# Side-chain substitutions in a minibinder against HPr

The binder covered a largely helical surface of the phosphocarrier protein HPr from Microbacteriaceae, where aliphatic side chains lie among polar and basic ones. The starting design was a helical minibinder of 72 residues.

Target sequence: METSEGVDVISAEVIVGSKSGLHARPAAMVVALAGTLDPPVTLRKPDGLAVNARSIVKVLSQNFCYGDLVVVEATGDGAEDSVREMAELVARELEEDDAIVDAIEASD

Starting binder: SNEVDYEALAKRFAKNEERLREFLIVIKEQRKERGYLSDDERELLRRILKYVEENGIGSEKIKKLIIELLNQ

Predicted starting complex, target first:
């Protein structure tokens, strides 16, 4: 059953800028930002279904790779800011640290 | 789809130990910050561990980390 009722959807298309895609550290940064955004945002591929950007598992399930087009969407007051902030983050080179391997080996 | 295909995602991680390692560090950090793992994070970890064990892949350190995360 369709539930769309003419709600203004704010969206932006952005290219994934992280060379590793939205995996590991970049995905964690996306999820962290998503948790601070009001209204909340969703992410999707152009032909795909939207997922809640606050869930790292759902973000990872999308398999957003370097150079992929991501559609960032939100509705409600402040959606323009939410979408802009997330799109800017997704477009950045979110460097993973080569020392991540050492962190696993030093885990408490 | 909106539903997570846990089998496909777990297989993808199990076949790429570098990405799995990076993911586990992220999950460990998130648990430390939040104090818990979500149900879908736990389910994904279980599926990864099962796949890794069934196929005899992954380092012992990686498998131990997954088990530790699930037991906390």

All structures and outcomes below are computed predictions, and none has been tested experimentally. Substituted residues belong to the binder and their contact partners to the target. Each trial modified the current lead, initially the starting design.

## Trial 1: E22Y, V26T, I27V, I67K

In helix 2, E22 lay against the target's A24 and I100, V26 met A24 and A28, and I27 grazed I56; I67, in helix 4, had no stable contact. The predicted interaction benefited, and this variant became the current lead. Y22 rested on A24 and R25, T26 moved to V31 and I56, and the other two positions remained peripheral. Binder Q30 gained a hydrogen bond to the R54 backbone, and binder D40 a salt bridge to K58. Tyrosine may cover this patch better than glutamate, although no substitution could be credited individually.

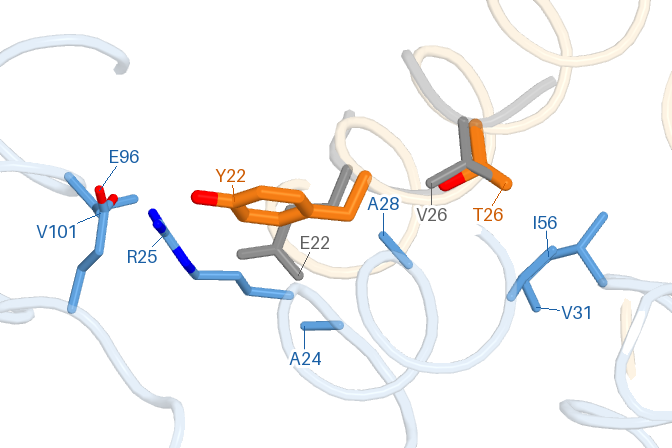
E22Y and V26T beside target A24, R25, V31 and I56, with the old binder overlaid on the new pose (old side chains gray, new orange, target residues blue). In every panel, a dashed line is a polar contact in that particular model; the discussion ignores those that don't recur across predictions.

## Trial 2: L9F, F13I, F23W, T26D

L9 and F13, in helix 1, both contacted the target's L60, with L9 also reaching S61. F23 covered I56, V57 and L60, while T26 met V31 and I56. Modelling suggested that these substitutions greatly hindered recognition. No reliable pose emerged; larger rings and a carboxylate may have fitted this nonpolar surface poorly.

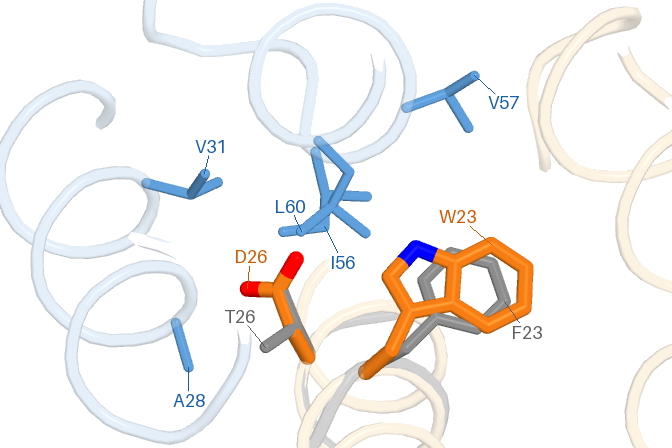
T26D and F23W, overlaid on the earlier pose, near target V31, I56, V57 and L60.

## Trial 3: D40Q

D40, in helix 3, touched the target's V57 and formed a salt bridge with K58. Introducing D40Q loosened the lead's predicted grip. Glutamine retained the V57 contact, and binder K61 gained a hydrogen bond to the E105 backbone, but the salt bridge disappeared. A negative charge probably suited this site.

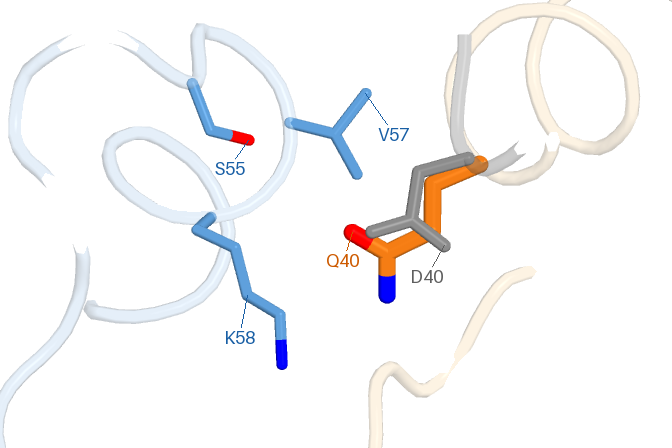
D40Q beside target S55, V57 and K58.

## Trial 4: F13M, Q30A

F13 leaned on the target's L60, and Q30, in helix 2, hydrogen-bonded to the R54 backbone. The pair was predicted to enhance affinity and was carried forward. M13 still met L60, whereas A30 had no lasting contact. The hydrogen bond thus appeared dispensable; methionine's flexibility or alanine's helix preference may have helped.

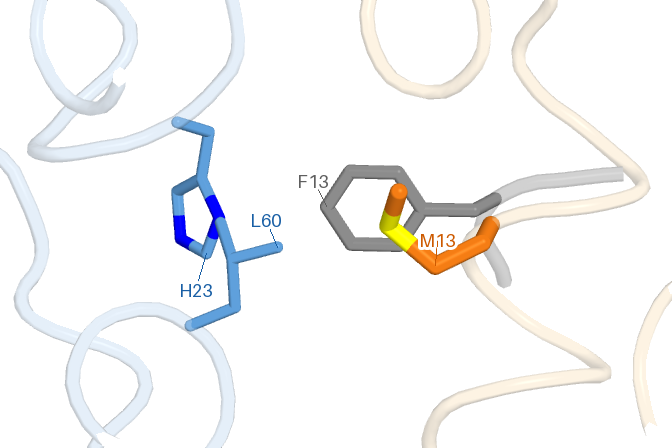
F13M with target H23 and L60.

## Trial 5: E18S, V27L

In helix 2, E18 lay against the target's A24 and V27 grazed I56. The modelled interaction suffered. S18 exchanged the A24 contact for a hydrogen bond to E96, while L27 remained marginal. Lost coverage of A24 was a possible cause, though the leucine could also have contributed.

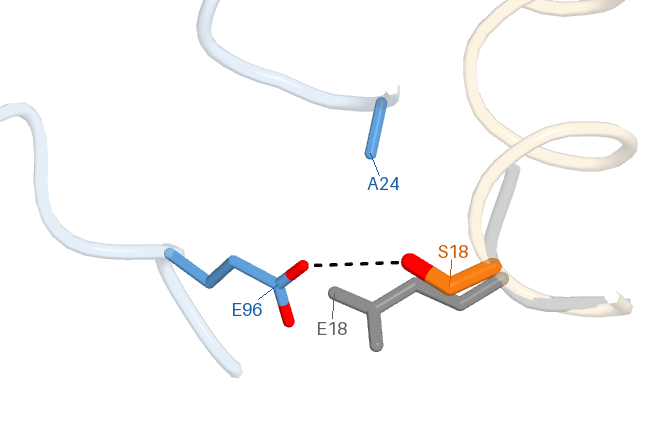
E18S near target A24 and E96, with the old binder overlaid on the new pose.

## Trial 6: N2Y, L9K, Y22F, D40Y

N2, in the N-terminal loop, touched the target's L49. L9 met L60 and S61, Y22 met A24 and R25, and D40 touched V57 while hydrogen-bonding to S55. The model indicated severely impaired recognition and could not place the variant with confidence. A charge against L60 and a bulky ring beside S55 were both plausible liabilities.

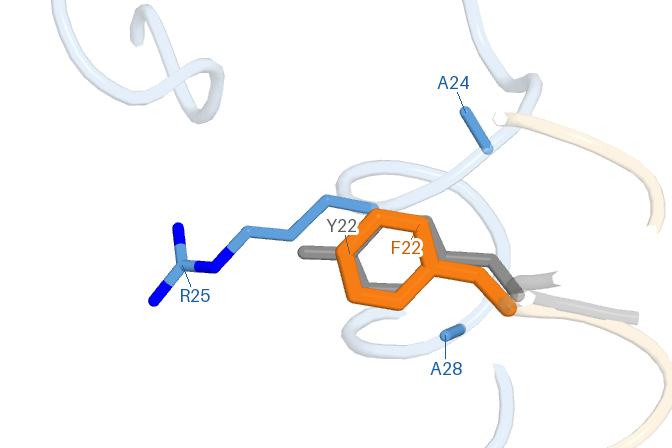
Y22F, overlaid on the earlier pose, beside target A24, R25 and A28.

## Trial 7: T26Y

T26 sat against the target's V31 and I56. Grafting T26Y onto the current lead weakened its computed hold. Tyrosine reached the same residues, so the contacts did not explain the loss; the space may favor a compact side chain.

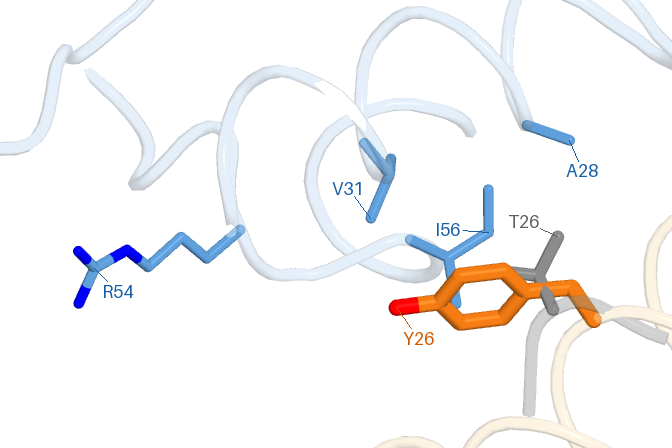
T26Y among target A28, V31, R54 and I56.

## Trial 8: Y6V

Y6, in helix 1, only brushed the target's V57. Y6V was predicted to reduce affinity sharply. Valine contacted V57, but the pose shifted: binder Y22 and F23 found new partners, while V4, E18 and R19 lost K58, A24 and H23, respectively. The tyrosine may have supported the binder's fold or orientation.

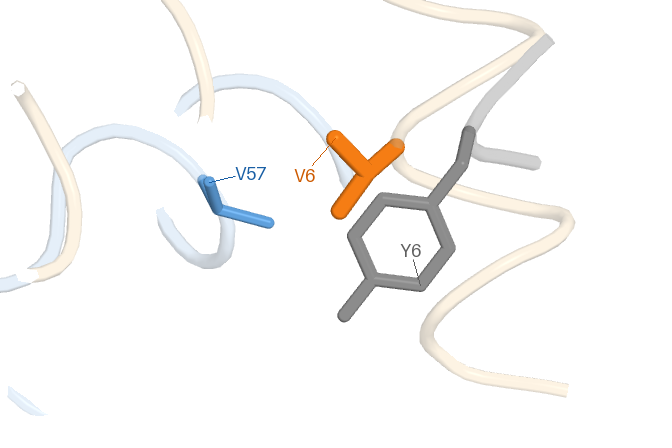
Y6V beside target V57.

## Trial 9: L9I, V27L

L9 rested on the target's L60 and S61, and V27 lay at the edge of I56. The predicted interaction deteriorated greatly. I9 kept both partners, but L27 had none. Although binder R12 gained a hydrogen bond to the L60 backbone, M13, E18 and T26 lost L60, A24 and V31, respectively. Either change of shape may have disturbed the seating of the helices.

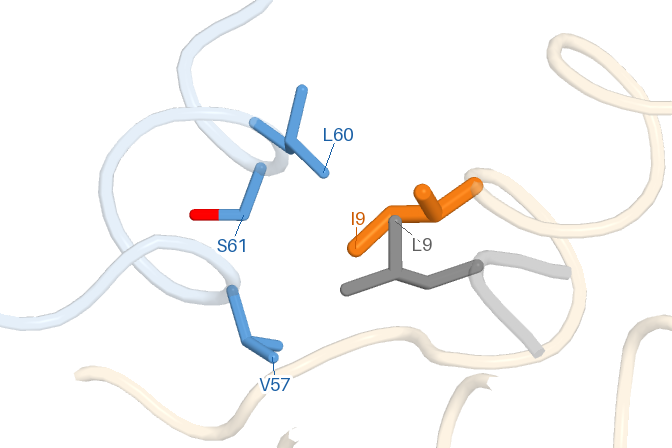
L9I with target V57, L60 and S61.

## Trial 10: M13I

M13 lay against the target's L60. Modelling suggested that M13I enhanced recognition, and the variant became the current lead. Isoleucine made only slight contact with L60, so direct packing did not account for the gain. A shorter side chain may have let its neighbors settle better.

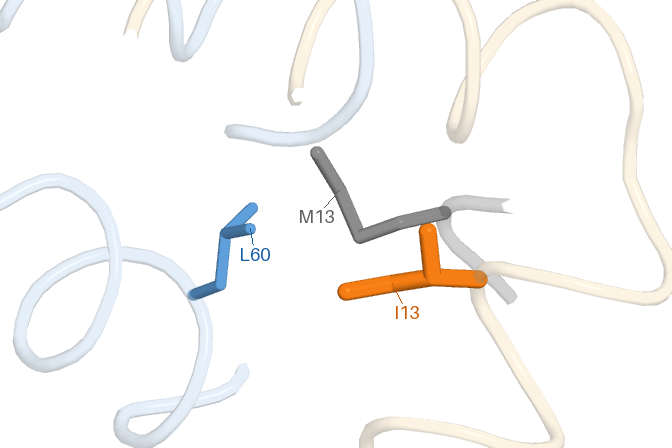
M13I beside target L60.

## Trial 11: V4I, E41F

V4, in the N-terminal loop, contacted the target's V57, K58 and S61; E41, in helix 3, skimmed I56 and V57. These substitutions greatly loosened the predicted grip. No dependable pose remained, perhaps because one or both larger side chains crowded V57.

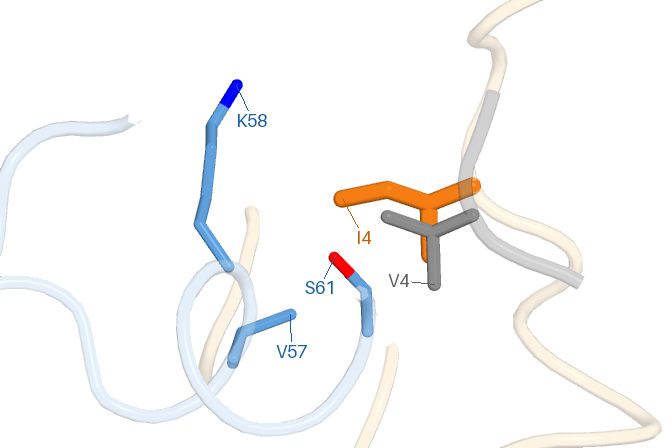
V4I near target V57, K58 and S61.

## Trial 12: N2L, L9F, F23M, I25L

N2 touched the target's L49, L9 met L60 and S61, F23 met I56, and I25, in helix 2, met I104. Affinity was predicted to fall steeply, and the binding mode became uncertain. Every replacement was nonpolar, suggesting that hydrophobicity without the appropriate shape was insufficient.

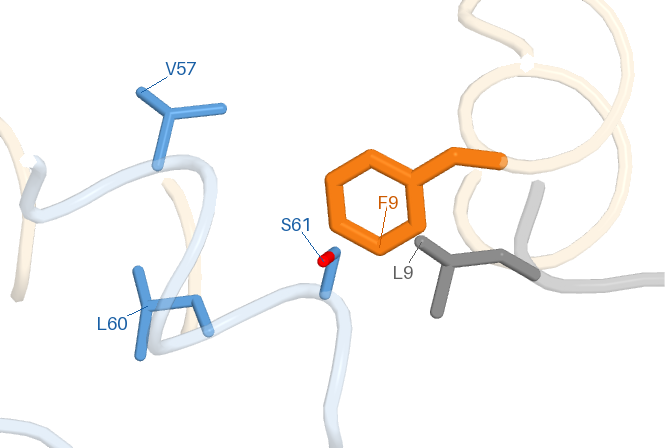
L9F near target V57, L60 and S61.

## Trial 13: V4Q, R19L, R21P, D40Y

V4 and D40 flanked the target's V57, with D40 also hydrogen-bonded to S55. In helix 2, R19 lay against H23 and A24, while R21 had no persistent partner. The computed interaction suffered badly, leaving no credible pose. Proline may have distorted the helix, but the other changes also altered contacting residues.

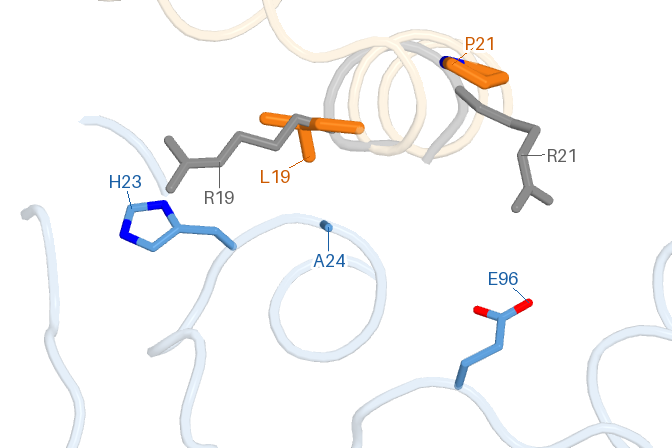
R19L and R21P, overlaid on the earlier pose, near target H23, A24 and E96.

## Trial 14: L9K

L9 covered the target's L60 and S61. According to the model, L9K strongly hindered recognition. The binder could no longer be placed reliably, probably because a charged, flexible lysine could not reproduce leucine's close nonpolar fit. This substitution alone might therefore have accounted for trial 6.

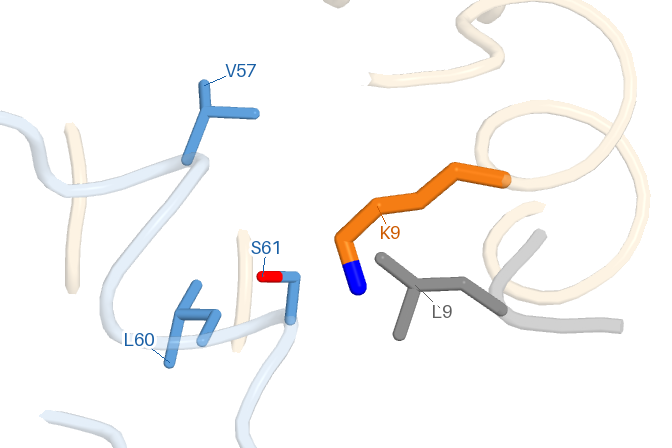
L9K near target V57, L60 and S61.

## Trial 15: Y22E

Y22 spanned the target's A24, R25 and A28. Restoring the original glutamate markedly weakened the predicted hold. E22 kept A24 and R25 but lost A28; binder T26 lost V31, and binder E18 came near the like-charged E95. Tyrosine's broad ring appeared to seat helix 2, consistent with a contribution in trial 1.

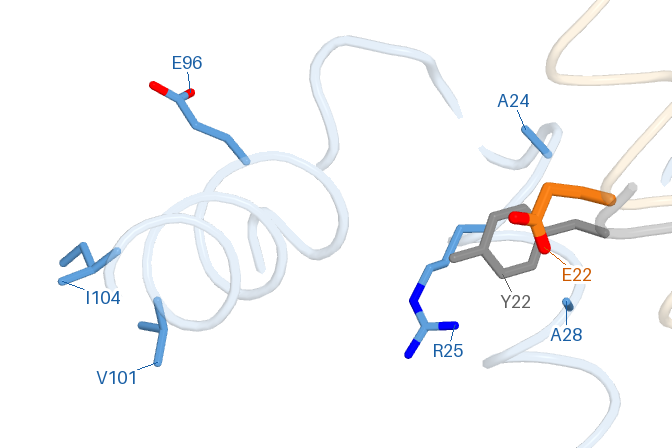
Y22E beside target A24, R25 and A28.

## Trial 16: L9A, F23Y, D40H, L44M

L9 met the target's L60 and S61, and F23 met I56. In helix 3, D40 and L44 touched V57, with D40 also bonded to S55. The set was predicted to reduce affinity greatly. The binder adopted a different pose, with all four new residues against T36 and H40 also reaching L37 and E85. Altering several anchors together probably undermined the original site.

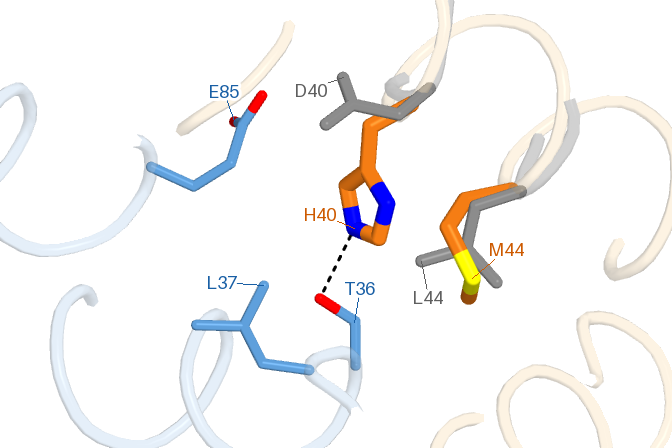
D40H and L44M near target T36, L37 and E85, with the old binder overlaid on the new pose.

## Trial 17: V4T, L9K, Y22F, I25L

V4 and L9 together covered the target's V57, K58, L60 and S61; Y22 spanned A24, R25 and A28, and I25 met I104. The modelled interaction was much poorer, with no well-defined pose. L9K had done as much alone, so the other substitutions could not be judged.

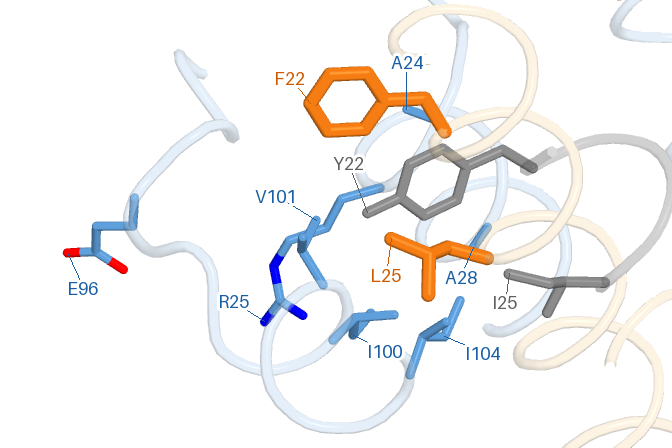
Y22F and I25L near target A24, R25, A28 and I104.

## Trial 18: L9F, E18S, Y22S, F23V

L9 contacted the target's L60 and S61, E18 touched A24, Y22 spanned A24, R25 and A28, and F23 met I56. Modelling suggested far weaker recognition. In a shifted pose, F9 kept its partners, but S18 had none, S22 only brushed H23 and A24, and V23 grazed L60. Shrinking three helix 2 side chains likely removed packing that new contacts elsewhere could not replace.

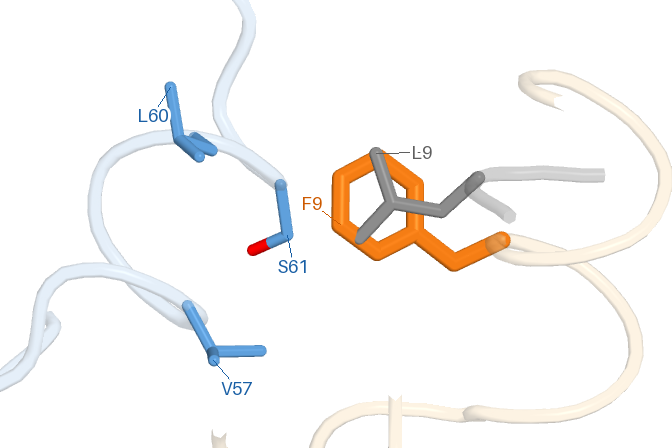
L9F with target V57, L60 and S61.

## Trial 19: Y22Q, I25L, D40F, E41Q

Y22 covered the target's A24, R25 and A28, and I25 met I104. D40 bonded to S55 and touched V57, while E41 skimmed I56 and V57. These substitutions greatly loosened the computed grip, and no trustworthy pose emerged. Losing the tyrosine ring or the aspartate may have contributed, as trials 15 and 3 suggested.

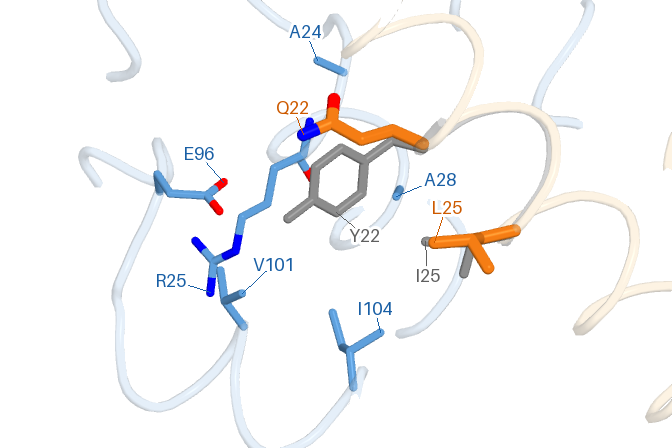
Y22Q and I25L, overlaid on the earlier pose, near target A24, R25, A28 and I104.

## What the predictions favored

The best design came from trial 10 and carried F13I, E22Y, V26T, I27V, Q30A and I67K. Its interface was modelled with confidence, and its predicted binding was far better than that of the starting design.

Final binder: SNEVDYEALAKRIAKNEERLRYFLITVKEARKERGYLSDDERELLRRILKYVEENGIGSEKIKKLIKELLNQ

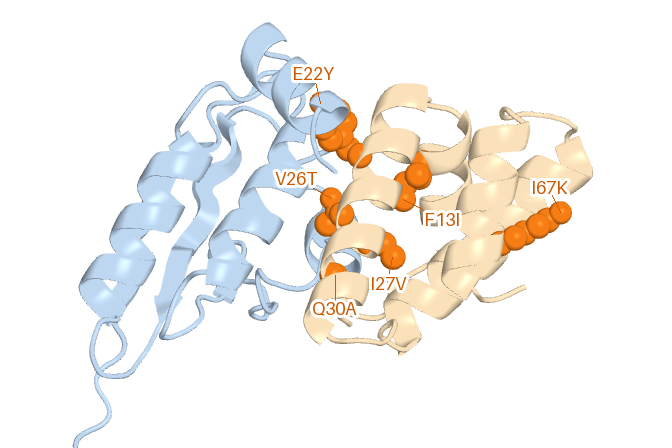
The final complex, with the target pale blue, the binder pale orange and side chains that differ from the start as orange spheres.

The predictions favored closely fitted packing on two target patches. Around I56, V57, L60 and S61, the binder used V4, L9, F23 and L44, with the clearest evidence for leucine at position 9. Around H23, A24, R25 and A28, they favored tyrosine at position 22, accompanied by E18 and R19. A compact threonine at position 26 suited V31 and I56, and I25 reached the target's I104.

Aspartate was preferred to glutamine at binder position 40, near the target's S55 and K58. Tyrosine at position 6 and isoleucine at position 13 were favored despite little direct contact. The model argued against lysine at position 9, glutamate at 22, tyrosine at 26 and valine at 6, and every variant that replaced several interface anchors together after the first trial fared poorly.